The nanobody covers a mixed surface on a DUF669 domain-containing protein from Dorea longicatena. One part is a helix lined with acidic side chains, and the other is a set of strands where a glutamate sits beside a small hydrophobic patch. Everything said here about binding, structures and outcomes alike, comes from computed predictions rather than measurements.

Target sequence: MLLQKLKAGIYTGKIKTYNTRRSNRTGLTYLNLTVTIKANGQKVDFQKSYCLDPGKNMDIIEIMEAVDGVDVDEEADFEKLYNHFFKVSIVYNKLGQPFIAELQVAEDFEVEEEDLF

Starting nanobody: QVKLEESGGGSVQAGGSLRLSCAASGHTSSYRYMGWFRQVPGKEREGVARINREYDIIWYADSVRDRFTISQDNAKNTVYLQMNSLKLEDTAIYYCTLFNSPGRMTAKRVDVWGQGTQVTVSS

Here is the predicted structure of the unmutated complex.
Amino acid sequence: MLLQKLKAGIYTGKIKTYNTRRSNRTGLTYLNLTVTIKANGQKVDFQKSYCLDPGKNMDIIEIMEAVDGVDVDEEADFEKLYNHFFKVSIVYNKLGQPFIAELQVAEDFEVEEEDLF
Amino acid sequence: QVKLEESGGGSVQAGGSLRLSCAASGHTSSYRYMGWFRQVPGKEREGVARINREYDIIWYADSVRDRFTISQDNAKNTVYLQMNSLKLEDTAIYYCTLFNSPGRMTAKRVDVWGQGTQVTVSS
Repeated sequence: MLLQKLKAGIYTGKIKTYNTRRSNRTGLTYLNLTVTIKANGQKVDFQKSYCLDPGKNMDIIEIMEAVDGVDVDEEADFEKLYNHFFKVSIVYNKLGQPFIAELQVAEDFEVEEEDLF
Repeated sequence: QVKLEESGGGSVQAGGSLRLSCAASGHTSSYRYMGWFRQVPGKEREGVARINREYDIIWYADSVRDRFTISQDNAKNTVYLQMNSLKLEDTAIYYCTLFNSPGRMTAKRVDVWGQGTQVTVSS
């Protein structure tokens, strides 16, 4: 637990784990990510979910194209997410709760040695 | 149905500044991002900067980082590009864009293009 409030901003992150799960309520399938960032010398975990169903999966297709290469289709290999660092944009909602607004594969030049963990 | 209108282009000497504006009209609420692309004749359009319309999260191309500043006025559905310390290589047609893709700025992921405004930097 952070002793100080996390600042909104862009952090370097890694995927800690993932699962896929079908929502009983909607019938849609989601990729659920646990994303770890390093903030103030401490690791903090956030959740980020992406719909996998055709027509609703543009965001994860874009991520997997960056991770896996051109033409990722329905056979994406999510294990490859572990091989990359991410730019993790943290913002606050109206209730004052922090969440991931954007997740993008980081380029090598965007990762500082001090952000490594 | 959705229209983008750029303004503020023109000619300037190297080291000078210009400010581009782009106003969006129509049903724009489904597009998460506004941004700028540019095109040098004979080359492909390249992303310059974009802003997340809801959260103000900004991205810049490396070639313009620290020289260009993107900003927005959500009440007017308008985005601005302040271009400082202009170089000859910044000469291009600049296009305002609307899109939903959160990743790399590529032309294929743009949903709406403006007509473009010419920026010319001379020595």

Numbering runs sequentially along each chain, without an antibody scheme. In the starting model, binder Y33, R50 and N52 converge on target E102, while binder Y55 and I57 rest on the strands. Binder R32 pairs with target D59, and CDR3 lies along the helix around target E62. Each candidate applies its swaps to the working design, meaning the best binder so far.

## Candidate 1

I57→E in CDR2 with S101→V in CDR3 gives a large predicted loss. Binder I57 sits against target S89 and E102, and binder S101 hydrogen-bonds to target E62. The candidate cannot be placed reliably, so any explanation is an inference: glutamate puts like charges together, while valine removes a hydroxyl and adds branching beside the helix. The starting sequence remains the working design.

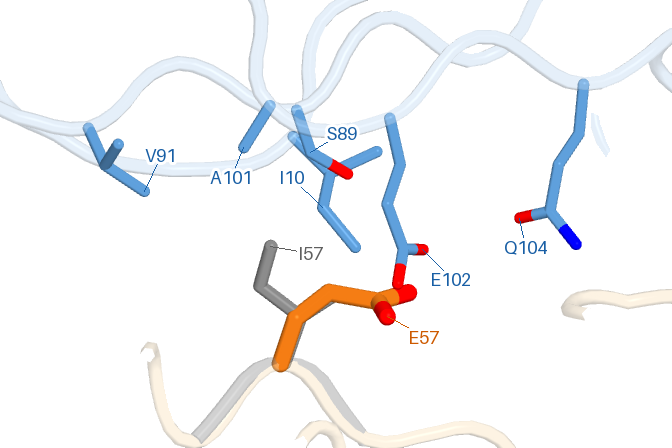
I57→E laid onto the earlier pose, with the old side chain gray, the new one orange and target residues, including S89, V91 and E102, blue. Here and below, any dashes link polar atoms that lie close in one sampled model; the text counts only contacts that most of the models share.

## Candidate 2

With R32→S in CDR1 and Y55→W in CDR2, the modelled interface deteriorates sharply. Serine cannot reproduce the salt bridge from binder R32 to target D59, and tryptophan has to fit where tyrosine covers target V91, F99 and A101. No dependable binding geometry emerges to show which change matters more.

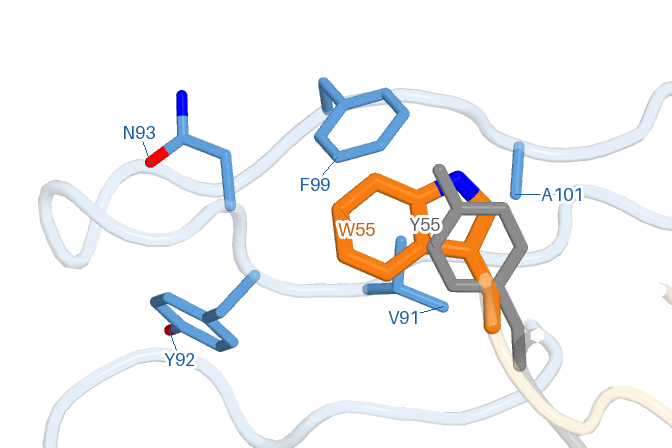
Y55→W beside target V91, F99 and A101.

## Candidate 3

Combining Y33→G in CDR1 with R104→S in CDR3 brings a large predicted loss. Binder Y33 both leans on target E102 and hydrogen-bonds to it, whereas binder R104 only grazes target E62. Removing the tyrosine therefore looks like the costlier swap, although the two come together and the new placement is uncertain.

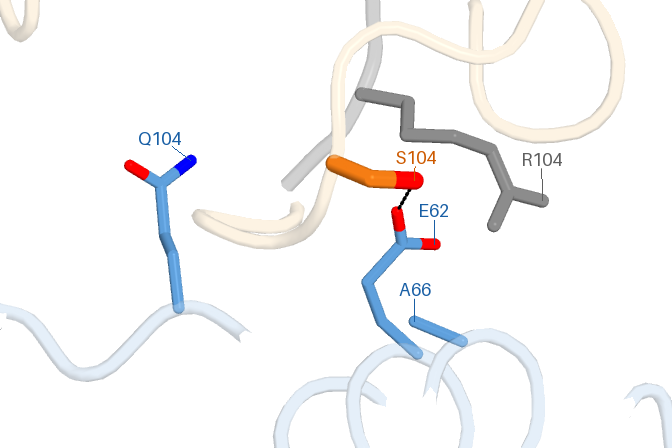
R104→S near target E62, A66 and Q104.

## Candidate 4

R32→W comes with N100→S in CDR3, and the modelled interface deteriorates badly. Binder N100 has only a marginal contact with target M58 to give up. At binder position 32, a bulky neutral ring replaces the charge that complements target D59, which may be why the nanobody finds no convincing position.

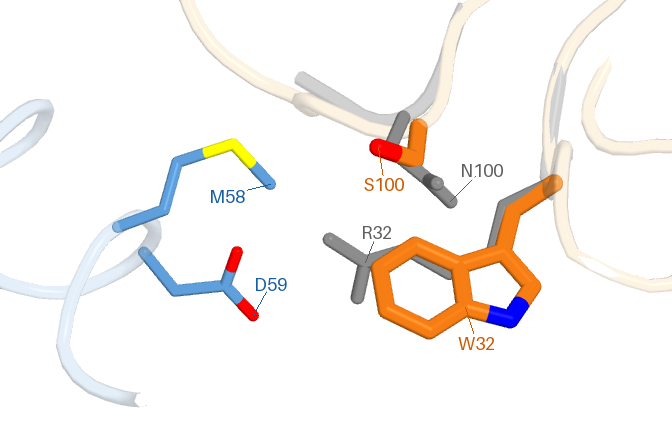
R32→W and N100→S superimposed on the earlier pose, near target M58 and D59.

## Candidate 5

A pairing of I57→V with R109→N in CDR3 produces a predicted loss. Valine shortens the side chain lying on target S89 and E102, and asparagine lacks the reach and charge with which binder R109 bridges to target E62 and E65. Either could contribute, but the model is too uncertain to supply new contacts.

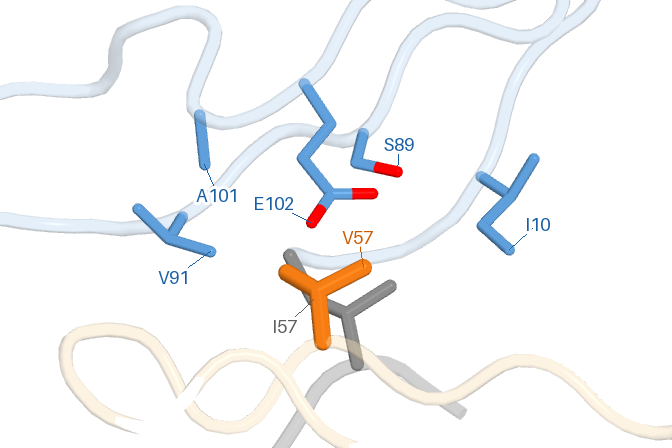
I57→V beside target S89, V91 and E102.

## Candidate 6

For R32→N plus W59→E in CDR2, the predicted loss is large. The charge facing target D59 is removed again, and a tryptophan that just brushes target K87 becomes an acid. Glutamate could in principle pair with that lysine, but no trustworthy complex supports the idea. The working design is still the starting sequence.

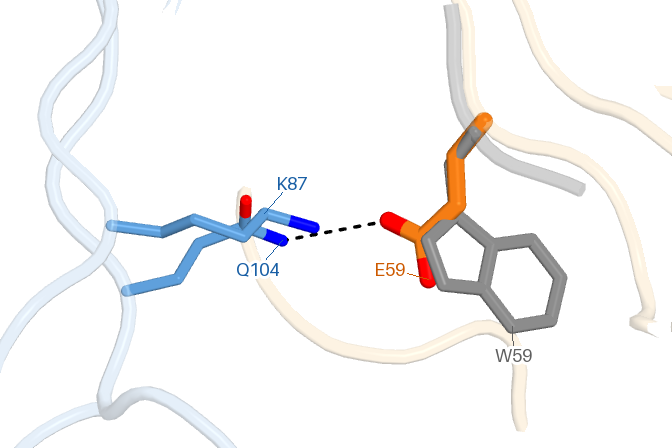
W59→E near target K87 and Q104.

## Candidate 7

With P102→A and A107→V, both in CDR3, the modelled interface improves. Alanine keeps the backbone hydrogen bond to target Q104 but gives up proline's packing against target D59 and E62. Binder position 107 has no consistent target contact before or after. The contacts do not explain the gain, though releasing proline's backbone constraint might help the loop settle. Both swaps enter the working design.

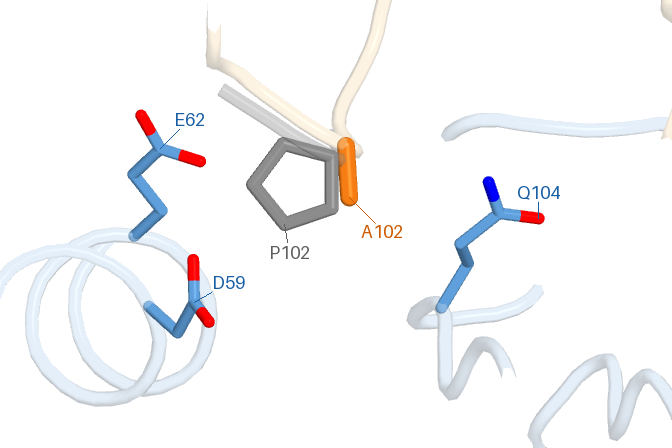
P102→A among target D59, E62 and Q104.

## Candidate 8

R32→K together with R104→S yields a predicted loss. Lysine preserves the salt bridge to target D59. Binder R104, which in this working design forms a salt bridge with target D108, gives way to a serine whose backbone bonds to target E62. Elsewhere, binder R109 picks up target M58 and binder I57 loses touch with target V91. The cost could lie with either swap, and neither is kept.

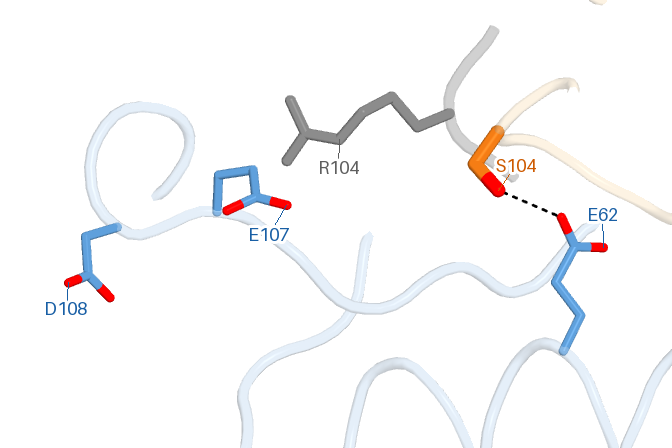
R104→S near target E62, E107 and D108.

## Candidate 9

On its own, R50→E in CDR2 causes a large predicted loss. The arginine forms a salt bridge with target E102, and with glutamate in its place the nanobody has no reliable docking position. Because this swap stands alone, it shows that binder position 50 matters to the prediction. The likely reason is that an attraction becomes a repulsion, right where binder Y33 and N52 also engage the target.

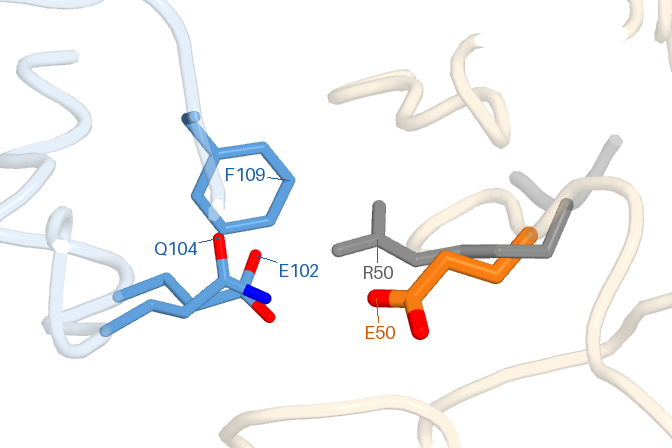
R50→E near target E102, Q104 and F109.

## Candidate 10

After the single swap G103→Y in CDR3, the modelled interface deteriorates. Glycine hardly reaches target E62, whereas tyrosine lies against target E62, A66 and Q104, bonds through its backbone to E62 and hydrogen-bonds to the backbone of target V105. However, the nanobody also shifts. Making room for the ring may disturb the overall fit, so richer local contacts need not mean a better design. Glycine stays.

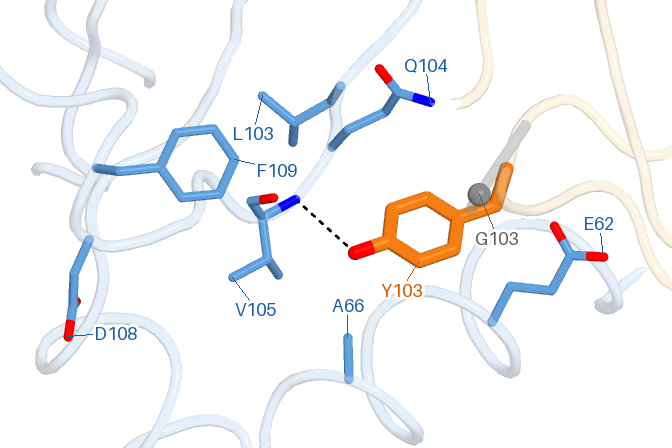
G103→Y among target E62, A66, Q104 and V105.

## Candidate 11

Here R32→K is paired with K108→R in CDR3, for a predicted loss. Lysine again bridges to target D59, and the new arginine reaches target E65 from a position that had no stable contact. Binder A102 gains packing with target E102, but binder N52 loses its hydrogen bond to that glutamate. Both candidates containing K32 lose, which suggests, without isolating it, that charge alone does not replace arginine there.

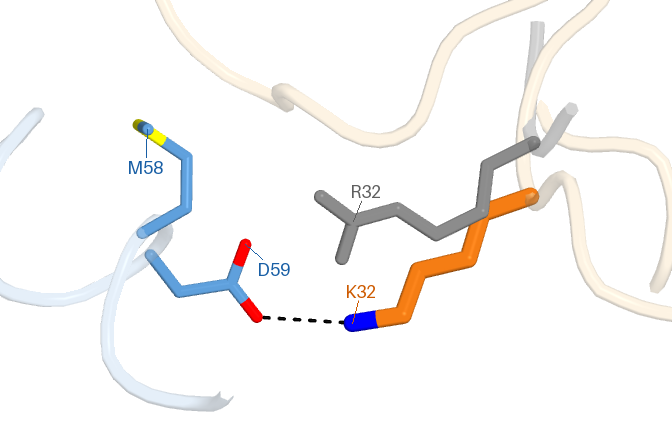
R32→K beside target M58 and D59.

## Candidate 12

Two CDR3 swaps, S101→G and R109→Y, deliver a predicted gain. Glycine gives up serine's hydrogen bond to target E62 and only skims the helix. Binder R109 has no persistent contact in the working design, while tyrosine rests on target E62 and hydrogen-bonds to target E65.

The neighbouring loop engages too: binder A102 now touches target E62 and I63, and the backbone of binder R104 bonds to target E62. Together the swaps may let CDR3 sit closer to the helix, and both are carried forward.

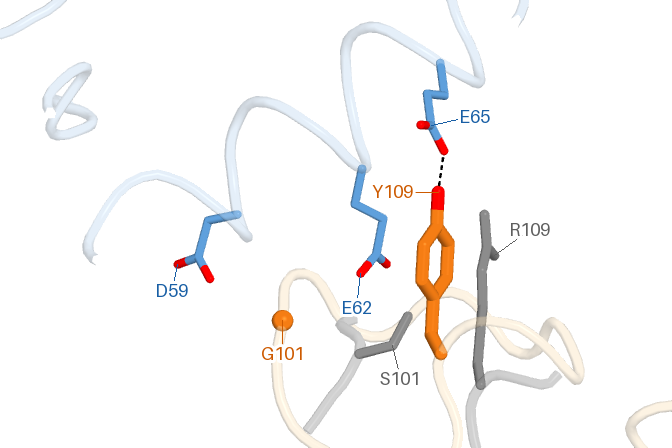
R109→Y and S101→G near target D59, E62 and E65.

## Candidate 13

With I57→H and G101→Y, the modelled interface deteriorates severely. Histidine puts a polar ring where isoleucine meets target S89 and E102, and tyrosine adds bulk where glycine passes close to target D59 and E62. Crowding at the helix is plausible, but without a credible complex neither swap can be singled out.

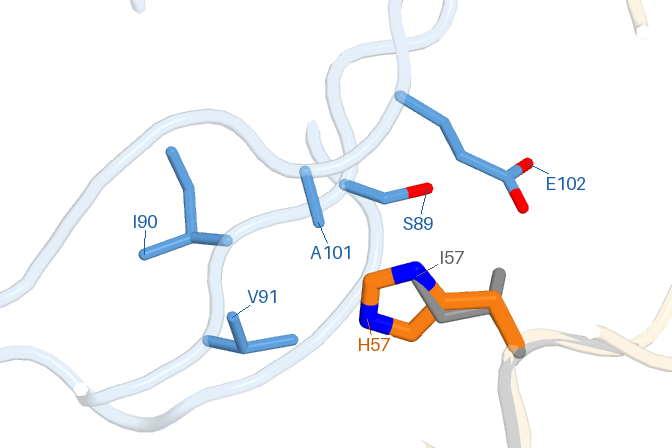
I57→H overlaid on the earlier pose, near target S89, V91 and E102.

## Candidate 14

Tried alone, R104→S is a predicted gain. In the current working design, arginine lies on target E62 and A66 and forms a salt bridge with target E107. Serine drops the A66 and E107 contacts, keeps the packing and backbone bond with target E62, and adds a side-chain hydrogen bond to it. A short, well-placed hydroxyl may be worth more here than a salt bridge on a long, flexible side chain. Serine joins the working design.

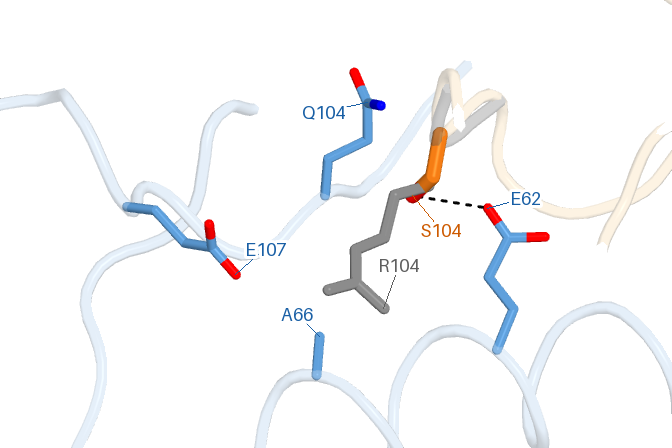
R104→S among target E62, A66, Q104 and E107.

## Candidate 15

Y55→M with S104→R results in a predicted loss. Methionine still covers target F99 and A101 but misses V91, which the broader aromatic ring reaches. Arginine regains target A66 while giving up serine's side-chain bond to target E62. That reversal undoes the previous gain and probably contributes, so methionine's own cost is unclear.

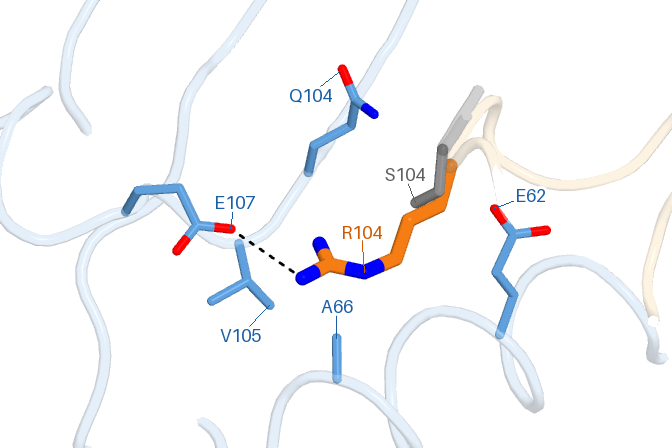
S104→R near target E62, A66 and E107.

## Candidate 16

The lone swap A102→S makes the modelled interface deteriorate. Serine adds a hydrogen bond to target E62 but loses alanine's packing against target E62 and I63. Binder G103 and S104 also lose their hydrogen bonds to that glutamate, although binder Y109 gains contact with target M58. The new hydroxyl seems to compete with its neighbours for the same partner. Alanine is retained.

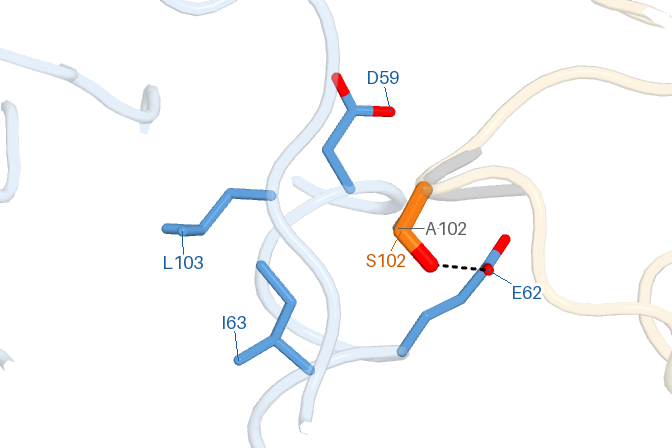
A102→S beside target D59, E62 and I63.

## Candidate 17

When Y55→W accompanies S104→Y, the modelled interface improves. Tryptophan covers the same target V91, F99 and A101 as before. Binder Y104 trades serine's bonds to target E62 for broad packing across target E62, I63, A66 and Q104, plus a hydrogen bond to the backbone of target V105.

Binder A102 moves its packing from target E62 to D59 and gains a backbone bond to target Q104. Binder R50 and G103 lose hydrogen bonds to target Q104 and E62, respectively. The tyrosine changes the contacts most, but the credit cannot be divided, and both swaps are kept. Since W55 is accommodated here, R32→S becomes the likelier problem in candidate 2.

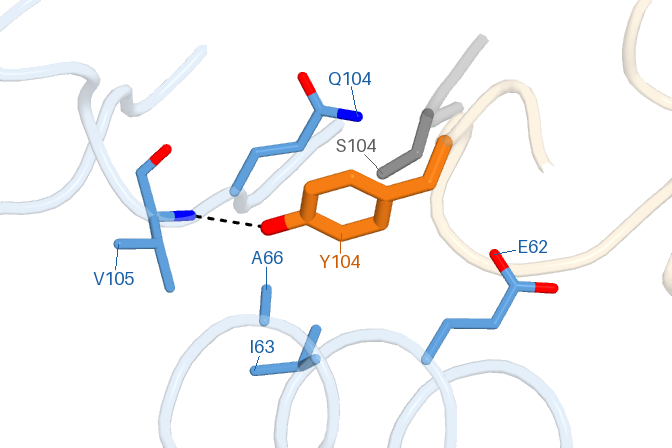
S104→Y among target E62, I63, A66, Q104 and V105.

## Candidate 18

Introducing N52→D in CDR2 and G101→D leads to a large predicted loss. Binder N52 touches and hydrogen-bonds to target E102, while binder G101 sits at the edge of target M58, D59 and E62. Each aspartate would thus face an acid. Repulsion is a reasonable explanation, though no well-defined complex is available to confirm it.

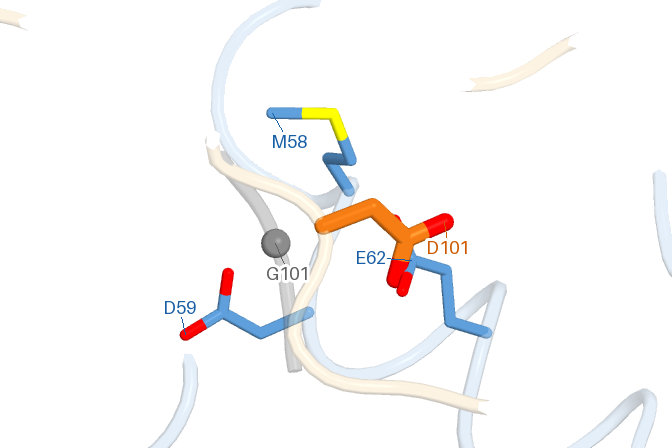
G101→D placed on the earlier pose, near target M58, D59 and E62.

## Candidate 19

With Y104→R and Y109→S, the modelled interface deteriorates steeply. Arginine touches target A66 and makes a backbone bond to target E62, but lacks the ring's wider coverage and its bond to target V105. Serine loses target E65 and scarcely meets E62. Binder A102 and G103 lose their backbone bonds to target Q104, which binder R50 now engages, and binder A102 shifts its packing from target D59 to E62. The two tyrosines may jointly brace CDR3, and the working design keeps them.

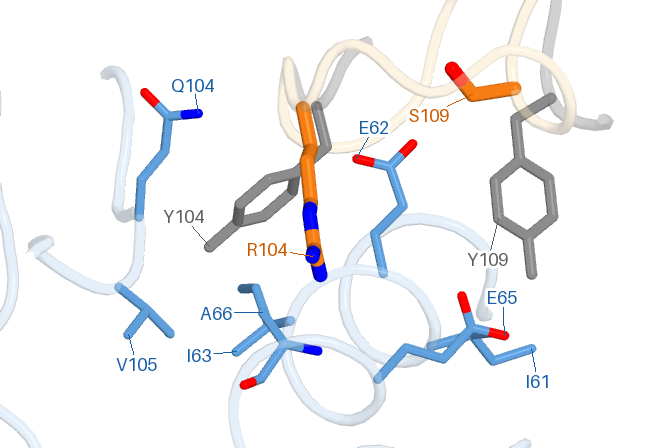
Y104→R and Y109→S near target E62, E65, A66 and V105.

## The resulting design and its lessons

Candidate 17 is the best design overall, with a large predicted gain over the start. It carries Y55→W, S101→G, P102→A, R104→Y, A107→V and R109→Y, and its interface is modelled with confidence.

Final nanobody: QVKLEESGGGSVQAGGSLRLSCAASGHTSSYRYMGWFRQVPGKEREGVARINREWDIIWYADSVRDRFTISQDNAKNTVYLQMNSLKLEDTAIYYCTLFNGAGYMTVKYVDVWGQGTQVTVSS

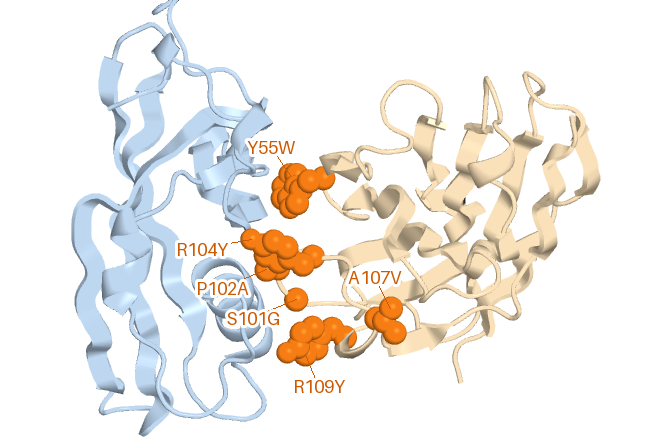
The final complex, with the target pale blue, the binder pale orange and side chains that differ from the start as orange spheres.

On the strands, the predictions favor surrounding target E102 with a positive charge and hydrogen-bond donors: binder R50, Y33 and N52, of which only R50 is tested alone. Next to them, they favor an aromatic ring at binder position 55 over target V91, F99 and A101, and retaining isoleucine at binder position 57. Framework residues D62 and R65 of the binder also rest on target F109, but are untested.

At the helix, the predictions favor binder R32 opposite target D59, and a compact glycine, alanine, glycine stretch at binder positions 101 to 103, whose backbone bonds to target E62 and Q104. Tyrosines at binder positions 104 and 109 then supply both packing and hydrogen bonds, while binder K108 pairs with target E65 and D71.

The models argue against acids facing the target's acids, bulk at binder positions 101 and 103, and a hydroxyl at binder position 102. Acidic as this surface is, they favor positive charge at specific sites, with small residues and polar aromatic rings fitting CDR3 against the helix.